# Editing a helical minibinder against a WYL domain-containing protein

The target was a WYL domain-containing protein from Bacteroidales, possibly a single domain of it: MPLRRIVIKCTGEQPQYLRALPLHYSQEETEQHDGWSLFGYYLAPTNEFYRKILAPREFMEIVSPEEVRQEYAAILEKMLGQHR

The starting binder was a 93-residue minibinder: LGERIDELRREVRELTRENIREARRIIRGIVDRRTVEEMDRVWDEFRDTALEVREAAKRGDSPRARRLLRRAIELYLRLRRLLRRAAEALAAQ

Co-folded model of the target and the binder:
């Protein structure tokens, strides 16, 4: 699986948690705003990576690249369908 | 034990700042895929171990917290060696 530049939008308390203990050694906070931040990563988007994004629920969003964003969205759609 | 946990948190923050700068250098160059996978595995274990130190400390399980802290330091040193080797390989190009 190729390495990708991944951008994640974080809200709530997640930016503070990520500053204290990064998800990955490539983590960089690229934008800081009132109430949310963007964090960049350079890693392979494996199932282990998606597990980490899933744990903080709605407080983390994959912004880019589009392929990774849509792959994660497909996982979430399956999960939603299983709970309806 | 609280003072040692606070020291670990500070060390983890410094480690992550240093490793992020090196990781960007490595990623921009040619990095062996097996090396990246090893670095990712070591980082994941380090992060999990650091979180477990926090949980053990909350329970008052000082012997476990101290064992986990030693493991976290070992993983940090291993990661630092991997980053150094990757940086040297990049510079040789």
């Amino acid at each position: 699986m190729p390495l990708r530049r991944i951008v994640i939008k974080c809200t709530g308390e997640q930016p503070q948690y990520l500053r204290a203990l990064p998800l990955h050694y490539s983590q960089e906070e690229t934008e800081q705003h009132d109430g949310w931040s963007l964090f960049g990563y350079y890693l392979a988007p494996t199932n282990e990576f998606y597990r980490k994004i899933l744990a903080p629920r709605e407080f983390m969003e994959i912004v880019s690249p589009e392929e990774v964003r849509q792959e994660y969205a497909a996982i979430l759609e399956k999960m939603l369908g299983q709970h309806r | 034990l609280g003072e040692r946990i606070d020291e670990l948190r500070r060390e983890v923050r410094e480690l992550t700042r240093e490793n992020i700068r090196e990781a960007r250098r490595i990623i921009r160059g040619i990095v062996d895929r097996r090396t990246v996978e090893e670095m990712d595995r070591v980082w994941d274990e380090f992060r999990d171990t650091a979180l477990e130190v926090r949980e053990a400390a909350k329970r008052g399980d000082s012997p476990r917290a101290r064992r986990l802290l030693r493991r976290a330091i070992e993983l940090y040193l291993r990661l630092r060696r991997l980053l150094r080797r990757a940086a040297e390989a990049l510079a040789a190009q």

The site centred on a target loop running from Leu21 to Gln27, which offered nonpolar and aromatic side chains as well as backbone groups for hydrogen bonding. Around it lay target Leu3, the strand residues Arg5, Glu28 and Tyr42, and the helical Lys52. The binder met this surface with its first and second helices.

All structures and outcomes described here were predicted by a model, and none was measured in the laboratory. Each step edited the template, meaning the best design up to that point, and was judged against it. Residues belong to the binder unless marked as the target's.

1. Asp44→Ala removed a helix 2 carboxylate that formed a salt bridge with target Lys52 but also lay near the negative target Glu48. The edit was predicted to be tolerated, with no gain, and the template stayed. Alanine only grazed target Lys52, and Arg24 lost its packing against target Glu28. Losing an attraction and a repulsion together may have left the balance unchanged.

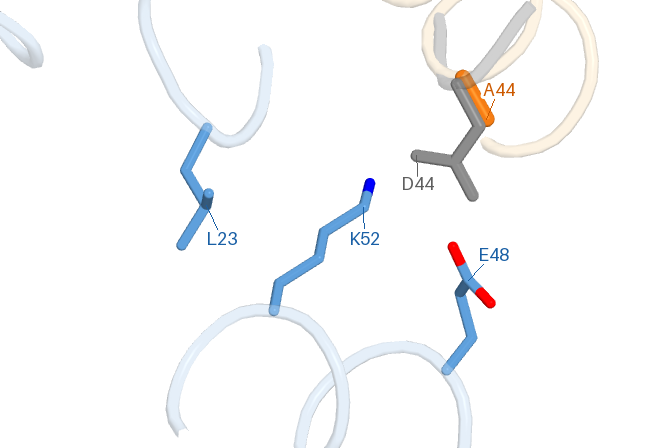
Asp44→Ala, with the old side chain in gray, the new one in orange, and target Leu23, Glu48 and Lys52 in blue. Only one of the repeated predictions is pictured each time, with dashes for its possible hydrogen bonds; a bond that most other predictions lack is treated as absent in the text.

2. Arg33→Lys and Asp40→Tyr were made together in helix 2. Arg33 had rested against target Met1 and hydrogen-bonded to its backbone, while Asp40 had both packing contacts and hydrogen bonds with target His24 and Tyr25. The variant scored far below the template and was discarded. The model could not place it reliably on the target. A bulky ring may not have fitted where the small aspartate sat, although the effects of the two edits could not be separated.

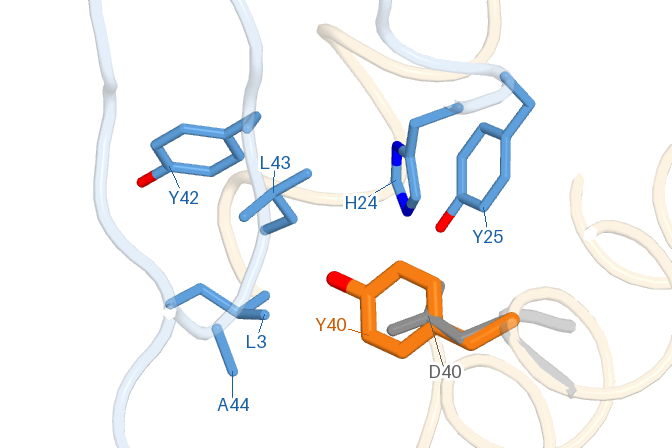
Asp40→Tyr among target residues including His24, Tyr25 and Tyr42.

3. Ile20→Gln put a polar amide in helix 1, where isoleucine had made only glancing contact with target Tyr25 and Gln27. This design was predicted to bind far better and became the template. Glutamine merely brushed target Gln27 and Glu28, but Arg28 now leaned on target Tyr42, and Trp43 gained a hydrogen bond to the backbone of target Pro22. Replacing isoleucine may therefore have let the surrounding interface settle more favorably.

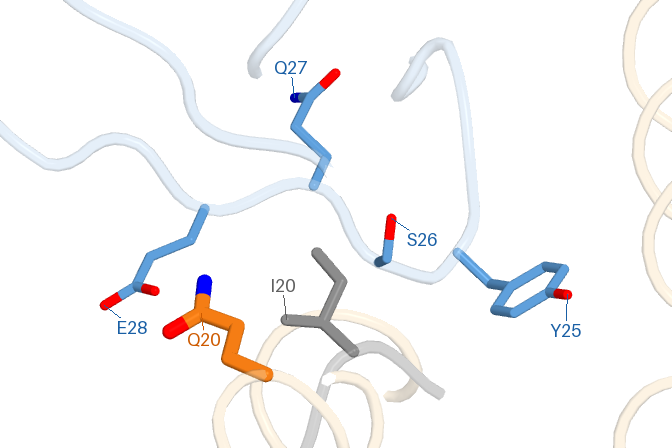
Ile20→Gln beside target Tyr25, Ser26, Gln27 and Glu28.

4. Arg47→Asn and Leu51→Ile altered neighboring turns of helix 2. Both old residues had touched target Leu21, and Arg47 had also met target Leu23 and hydrogen-bonded to the backbone of target Pro22. The pair was predicted to be damaging and was not kept. Both new residues still reached target Leu21, and asparagine bonded to the backbone of target Pro22 and Leu23, but packing against the latter was gone. The added hydrogen bond may have been poor compensation, or the branched isoleucine may have fitted less well.

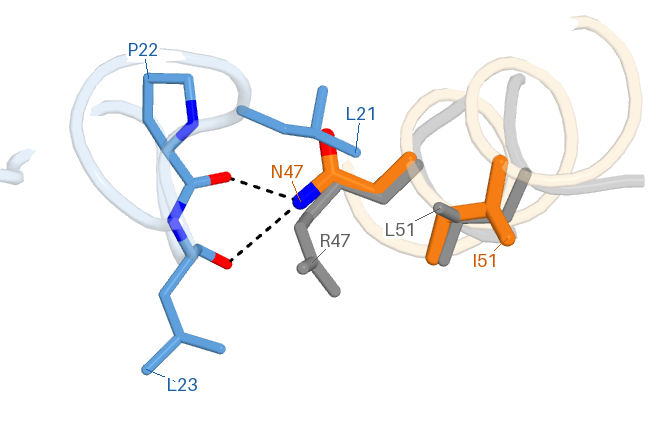
Arg47→Asn and Leu51→Ile with target Leu21, Pro22 and Leu23.

5. Gln20→Val exchanged the glutamine at the edge of target Gln27 and Glu28 for a small nonpolar residue. The variant scored about level with the template, so glutamine remained. Valine sat against target Ser26. Since it has no amide, the gain in step 3 probably owed more to removing isoleucine than to adding polarity.

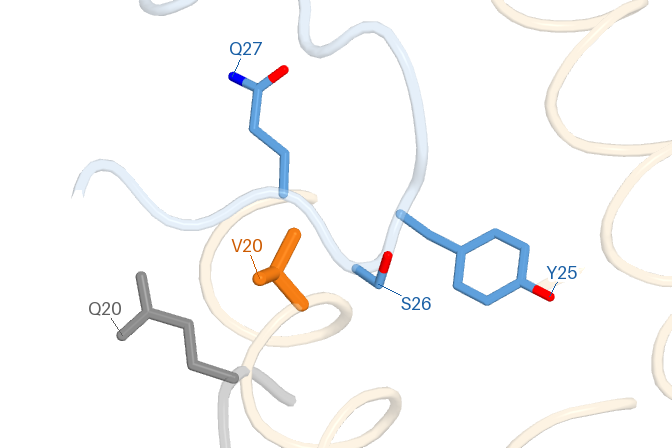
Gln20→Val near target Tyr25, Ser26 and Gln27, with the old binder laid onto the new pose.

6. Ala23→Ser added a hydroxyl to a helix 1 residue in light contact with target Tyr25. By the model, the variant was less likely to bind, and alanine was retained. Serine made fuller contact with that tyrosine, yet gained no hydrogen bond to the target. Partly burying an unpaired hydroxyl may have been costly, and serine also favors a helix less than alanine does.

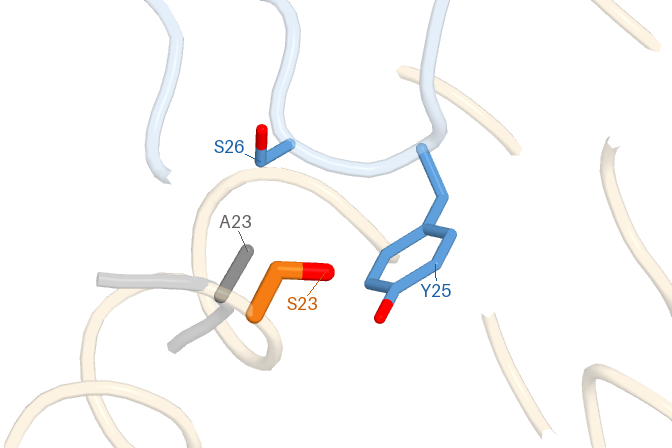
Ala23→Ser beside target Tyr25 and Ser26.

7. Arg24→Lys kept the positive charge at a helix 1 position that formed a salt bridge with target Glu28 and lay against target Tyr42. Predicted binding hardly changed, and the template stood. Lysine preserved the tyrosine contact without the salt bridge, suggesting that this ion pair contributed little, as is common when water can reach the charges.

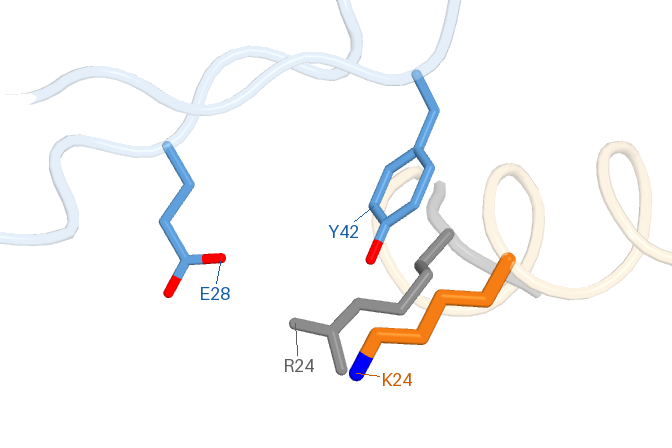
Arg24→Lys with target Glu28 and Tyr42.

8. Phe46→Met replaced a rigid ring in helix 2, only marginally in touch with target Leu21, with a flexible nonpolar chain. The edit was predicted to be strongly advantageous and was carried forward. Methionine made no lasting contact with the target, so the contacts did not explain the gain. Better packing among the binder's own helices was one possibility.

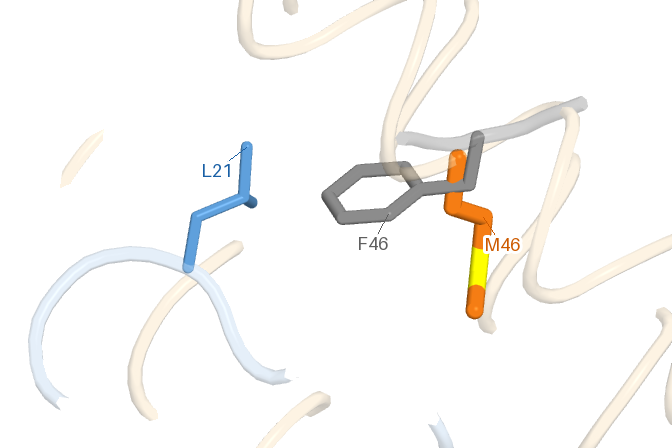
Phe46→Met near target Leu21.

9. Ile5→Val in helix 1 was combined with Tyr76→Gln in helix 3. Neither old residue had consistently touched the target. The variant scored above the template and replaced it. The new residues also stayed off the interface, so any benefit was presumably indirect, and it could not be assigned to either edit.

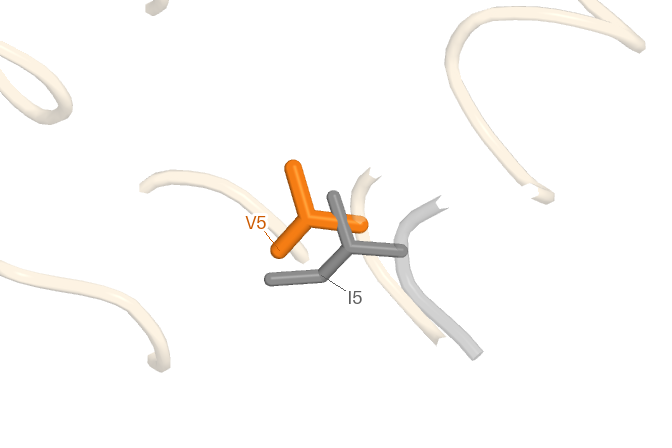
Ile5→Val, with no target residue close enough to be drawn.

10. Asp40→Thr and Ala50→Gly both fell in helix 2. Asp40 had hydrogen-bonded to target His24 and Tyr25, and Ala50 had rested on target Leu21. The variant was predicted to bind far worse and was dropped. Threonine kept the histidine bond but lost the tyrosine, and glycine no longer reached the leucine. Helix 1 contacts also shifted: Ile27 and Arg28 gained backbone hydrogen bonds to target Arg5, while Gln20, Arg24 and Arg28 lost contacts with target Tyr25, Gln27 and Tyr42, respectively. The missing carboxylate, a helix loosened by glycine, or both could have been responsible.

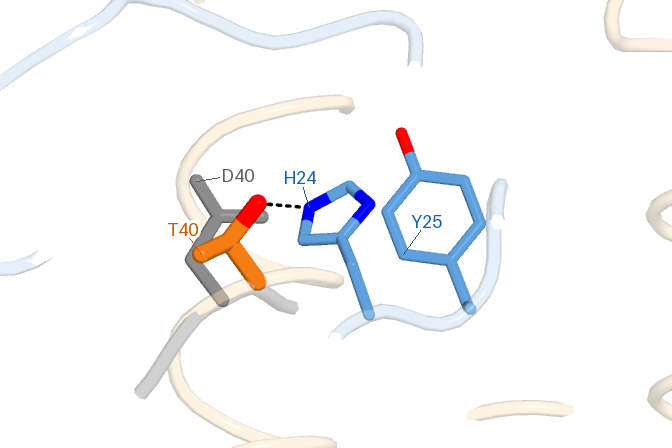
Asp40→Thr facing target His24 and Tyr25.

11. Met39→Tyr introduced an aromatic ring where a helix 2 methionine had lain against target Tyr25. By the model, this design was far less likely to bind, and it was set aside. No dependable arrangement of the complex emerged. Flexible methionine could probably mold itself to the target's ring in a space that did not suit a wider, stiffer side chain.

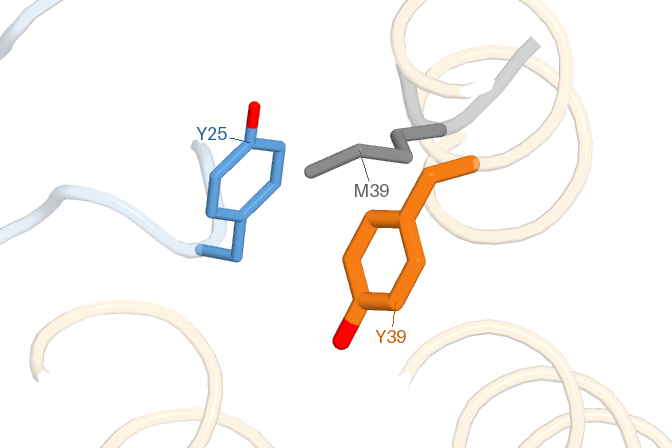
Met39→Tyr next to target Tyr25.

12. Arg47→Leu removed a positive charge near target Lys52. The arginine had also contacted target Leu21 and Leu23 and bonded to the backbone of target Pro22. The edit was predicted to be tolerated but did not displace the template. Leucine kept both nonpolar contacts without the hydrogen bond. Gln20 gained packing with target Pro22 and Trp43 with target Leu23, while Leu51 lost target Leu21. Together with step 4, this suggested that nonpolar contact mattered more here than hydrogen bonding, though relief of charge repulsion may have offset a loss.

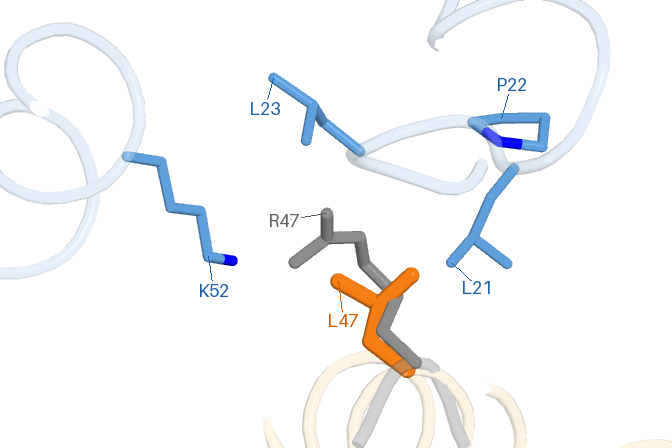
Arg47→Leu with target Leu21, Pro22, Leu23 and Lys52.

13. Ala50→Glu placed a longer, charged side chain where alanine had met target Leu21. The variant and the template scored about the same, and alanine stayed. Glutamate maintained the contact, plausibly through its methylene groups while the carboxylate pointed toward water.

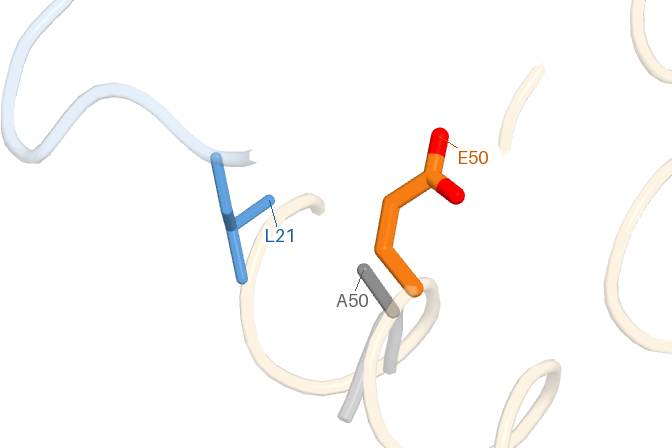
Ala50→Glu beside target Leu21.

14. Leu15→Arg in helix 1 and Leu90→Ala in helix 3 replaced leucines that had no persistent contact with the target. The pair was predicted to be neutral and was not adopted. Neither new residue joined the interface, and Ala50 lost its contact with target Leu21. That contact thus appeared dispensable, at least in this variant.

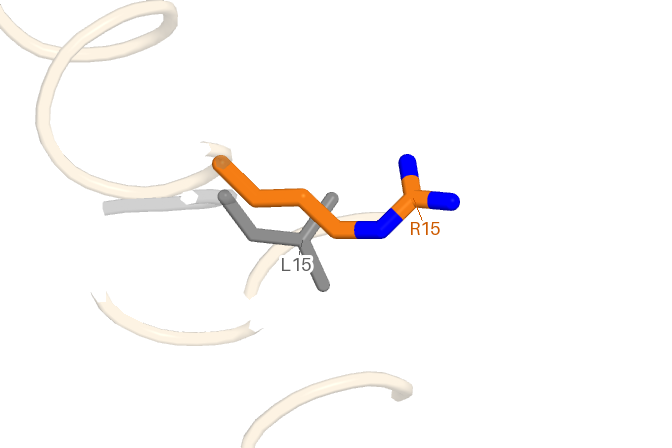
Leu15→Arg, with no target residue near enough to be shown.

15. Ile27→Gly removed a helix 1 side chain that had rested on target Tyr42, while Arg71→Glu reversed a helix 3 charge outside the interface. The variant scored below the template and was not kept. Glycine scarcely reached the tyrosine, and Ala23 and Asp40 lost their packing against target Tyr25. Arg24 traded its bond to the backbone of target Gln27 for a salt bridge with target Glu28, and Arg28 met target Arg5. Losing the isoleucine's nonpolar surface was a likely cause, but the charge reversal may have contributed.

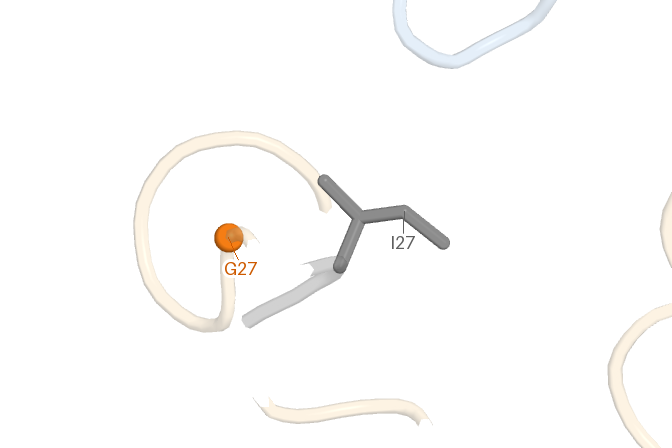
Ile27→Gly, with the old binder laid onto the new pose and no target residue close enough to be drawn.

16. Asp44→Leu and Arg47→Lys were made together. Asp44 had paired with target Lys52, and Arg47 had spanned target Leu21 and Leu23 while bonding to the backbone of target Pro22. The combination was predicted to be severely damaging, leaving the template unchanged. Leu44 only skimmed target Glu48. Lys47 kept both leucine contacts but lost the hydrogen bond, and it remained near target Lys52. Trp43 also lost its bond to the backbone of target Leu23, and Ala50 its contact with target Leu21. Each position had accepted a different edit alone, so the cost may have come from these particular residues or their combination, which left like charges close together without the aspartate to offset them.

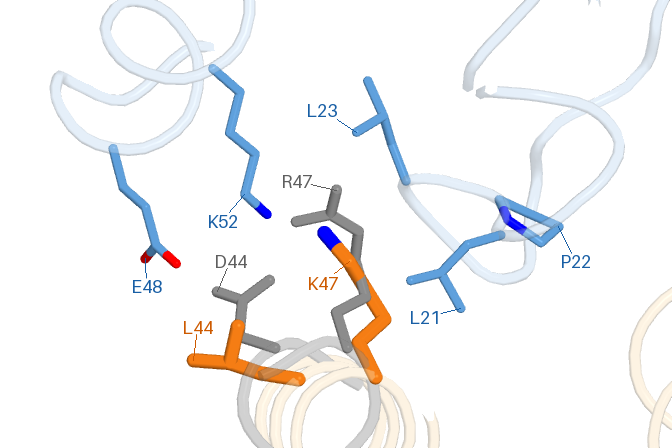
Arg47→Lys and Asp44→Leu with target Leu21, Pro22, Leu23, Glu48 and Lys52.

17. Gln20→Met was paired with Trp43→Leu. In this template Gln20 lay against target Tyr25. From helix 2, Trp43 nestled among target Pro22, His24 and Tyr25 and hydrogen-bonded to the backbone of target Pro22 and Leu23. Predicted binding was far worse, and both edits were discarded. The model found no convincing position for the binder. The tryptophan's extensive contacts made its loss the likelier cause, though this step alone could not show that.

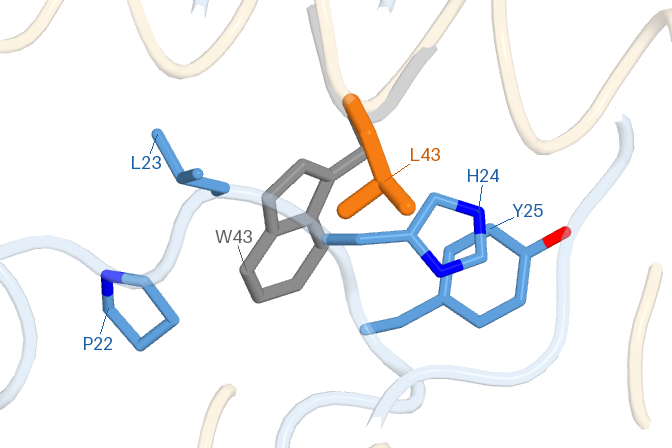
Trp43→Leu with target Pro22, Leu23, His24 and Tyr25, the double variant being laid onto the template's pose.

18. Trp43→Leu was then made alone, taking the indole away from target Pro22 through Tyr25 while leaving Gln20 in place. This variant scored far below the template and was rejected. Its placement was again uncertain, so the tryptophan edit sufficed to cause a loss like that in step 17. Leucine is hydrophobic, but it lacks the broad ring and the hydrogen-bond donor that probably suited tryptophan to this loop.

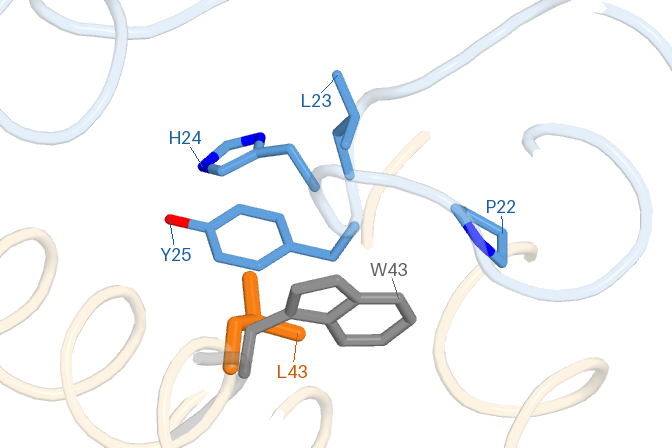
Trp43→Leu alone, laid onto the template's pose beside target Pro22, Leu23, His24 and Tyr25.

The best design overall was the template established in step 9: LGERVDELRREVRELTRENQREARRIIRGIVDRRTVEEMDRVWDEMRDTALEVREAAKRGDSPRARRLLRRAIELQLRLRRLLRRAAEALAAQ

It carried Ile5→Val, Ile20→Gln, Phe46→Met and Tyr76→Gln. It scored far above the starting binder, and its interface was predicted with confidence.

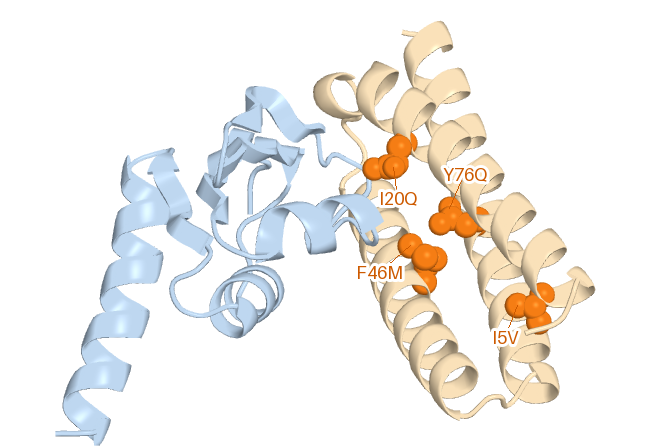
The final complex, with the target in pale blue, the binder in pale orange and the side chains that differ from the start as orange spheres.

Overall, the predictions favored a binder that held the target loop with helix 2. The clearest requirement was tryptophan at position 43, combining broad packing with hydrogen bonding to the target's backbone. Beside it, the model preferred flexible methionine at 39, against target Tyr25, and probably aspartate at 40, bonded to target His24 and Tyr25, although that residue was never edited alone. Position 47 accepted arginine or leucine, both of which reached target Leu21 and Leu23. On helix 1, the predictions favored small, nonpolar alanine at 23, glutamine or valine over isoleucine at 20, and probably a substantial nonpolar side chain at 27 against target Tyr42. Just off the interface, methionine was much preferred to phenylalanine at 46. Lysine at 24, alanine at 44 and glutamate at 50 were each tolerated.

The single edits that the predictions argued against were leucine at 43, tyrosine at 39 and serine at 23. With less certainty, because they came in pairs, the model also disfavored replacing Asp40, putting glycine at 27 or 50, and combining Asn47 with Ile51 or Leu44 with Lys47.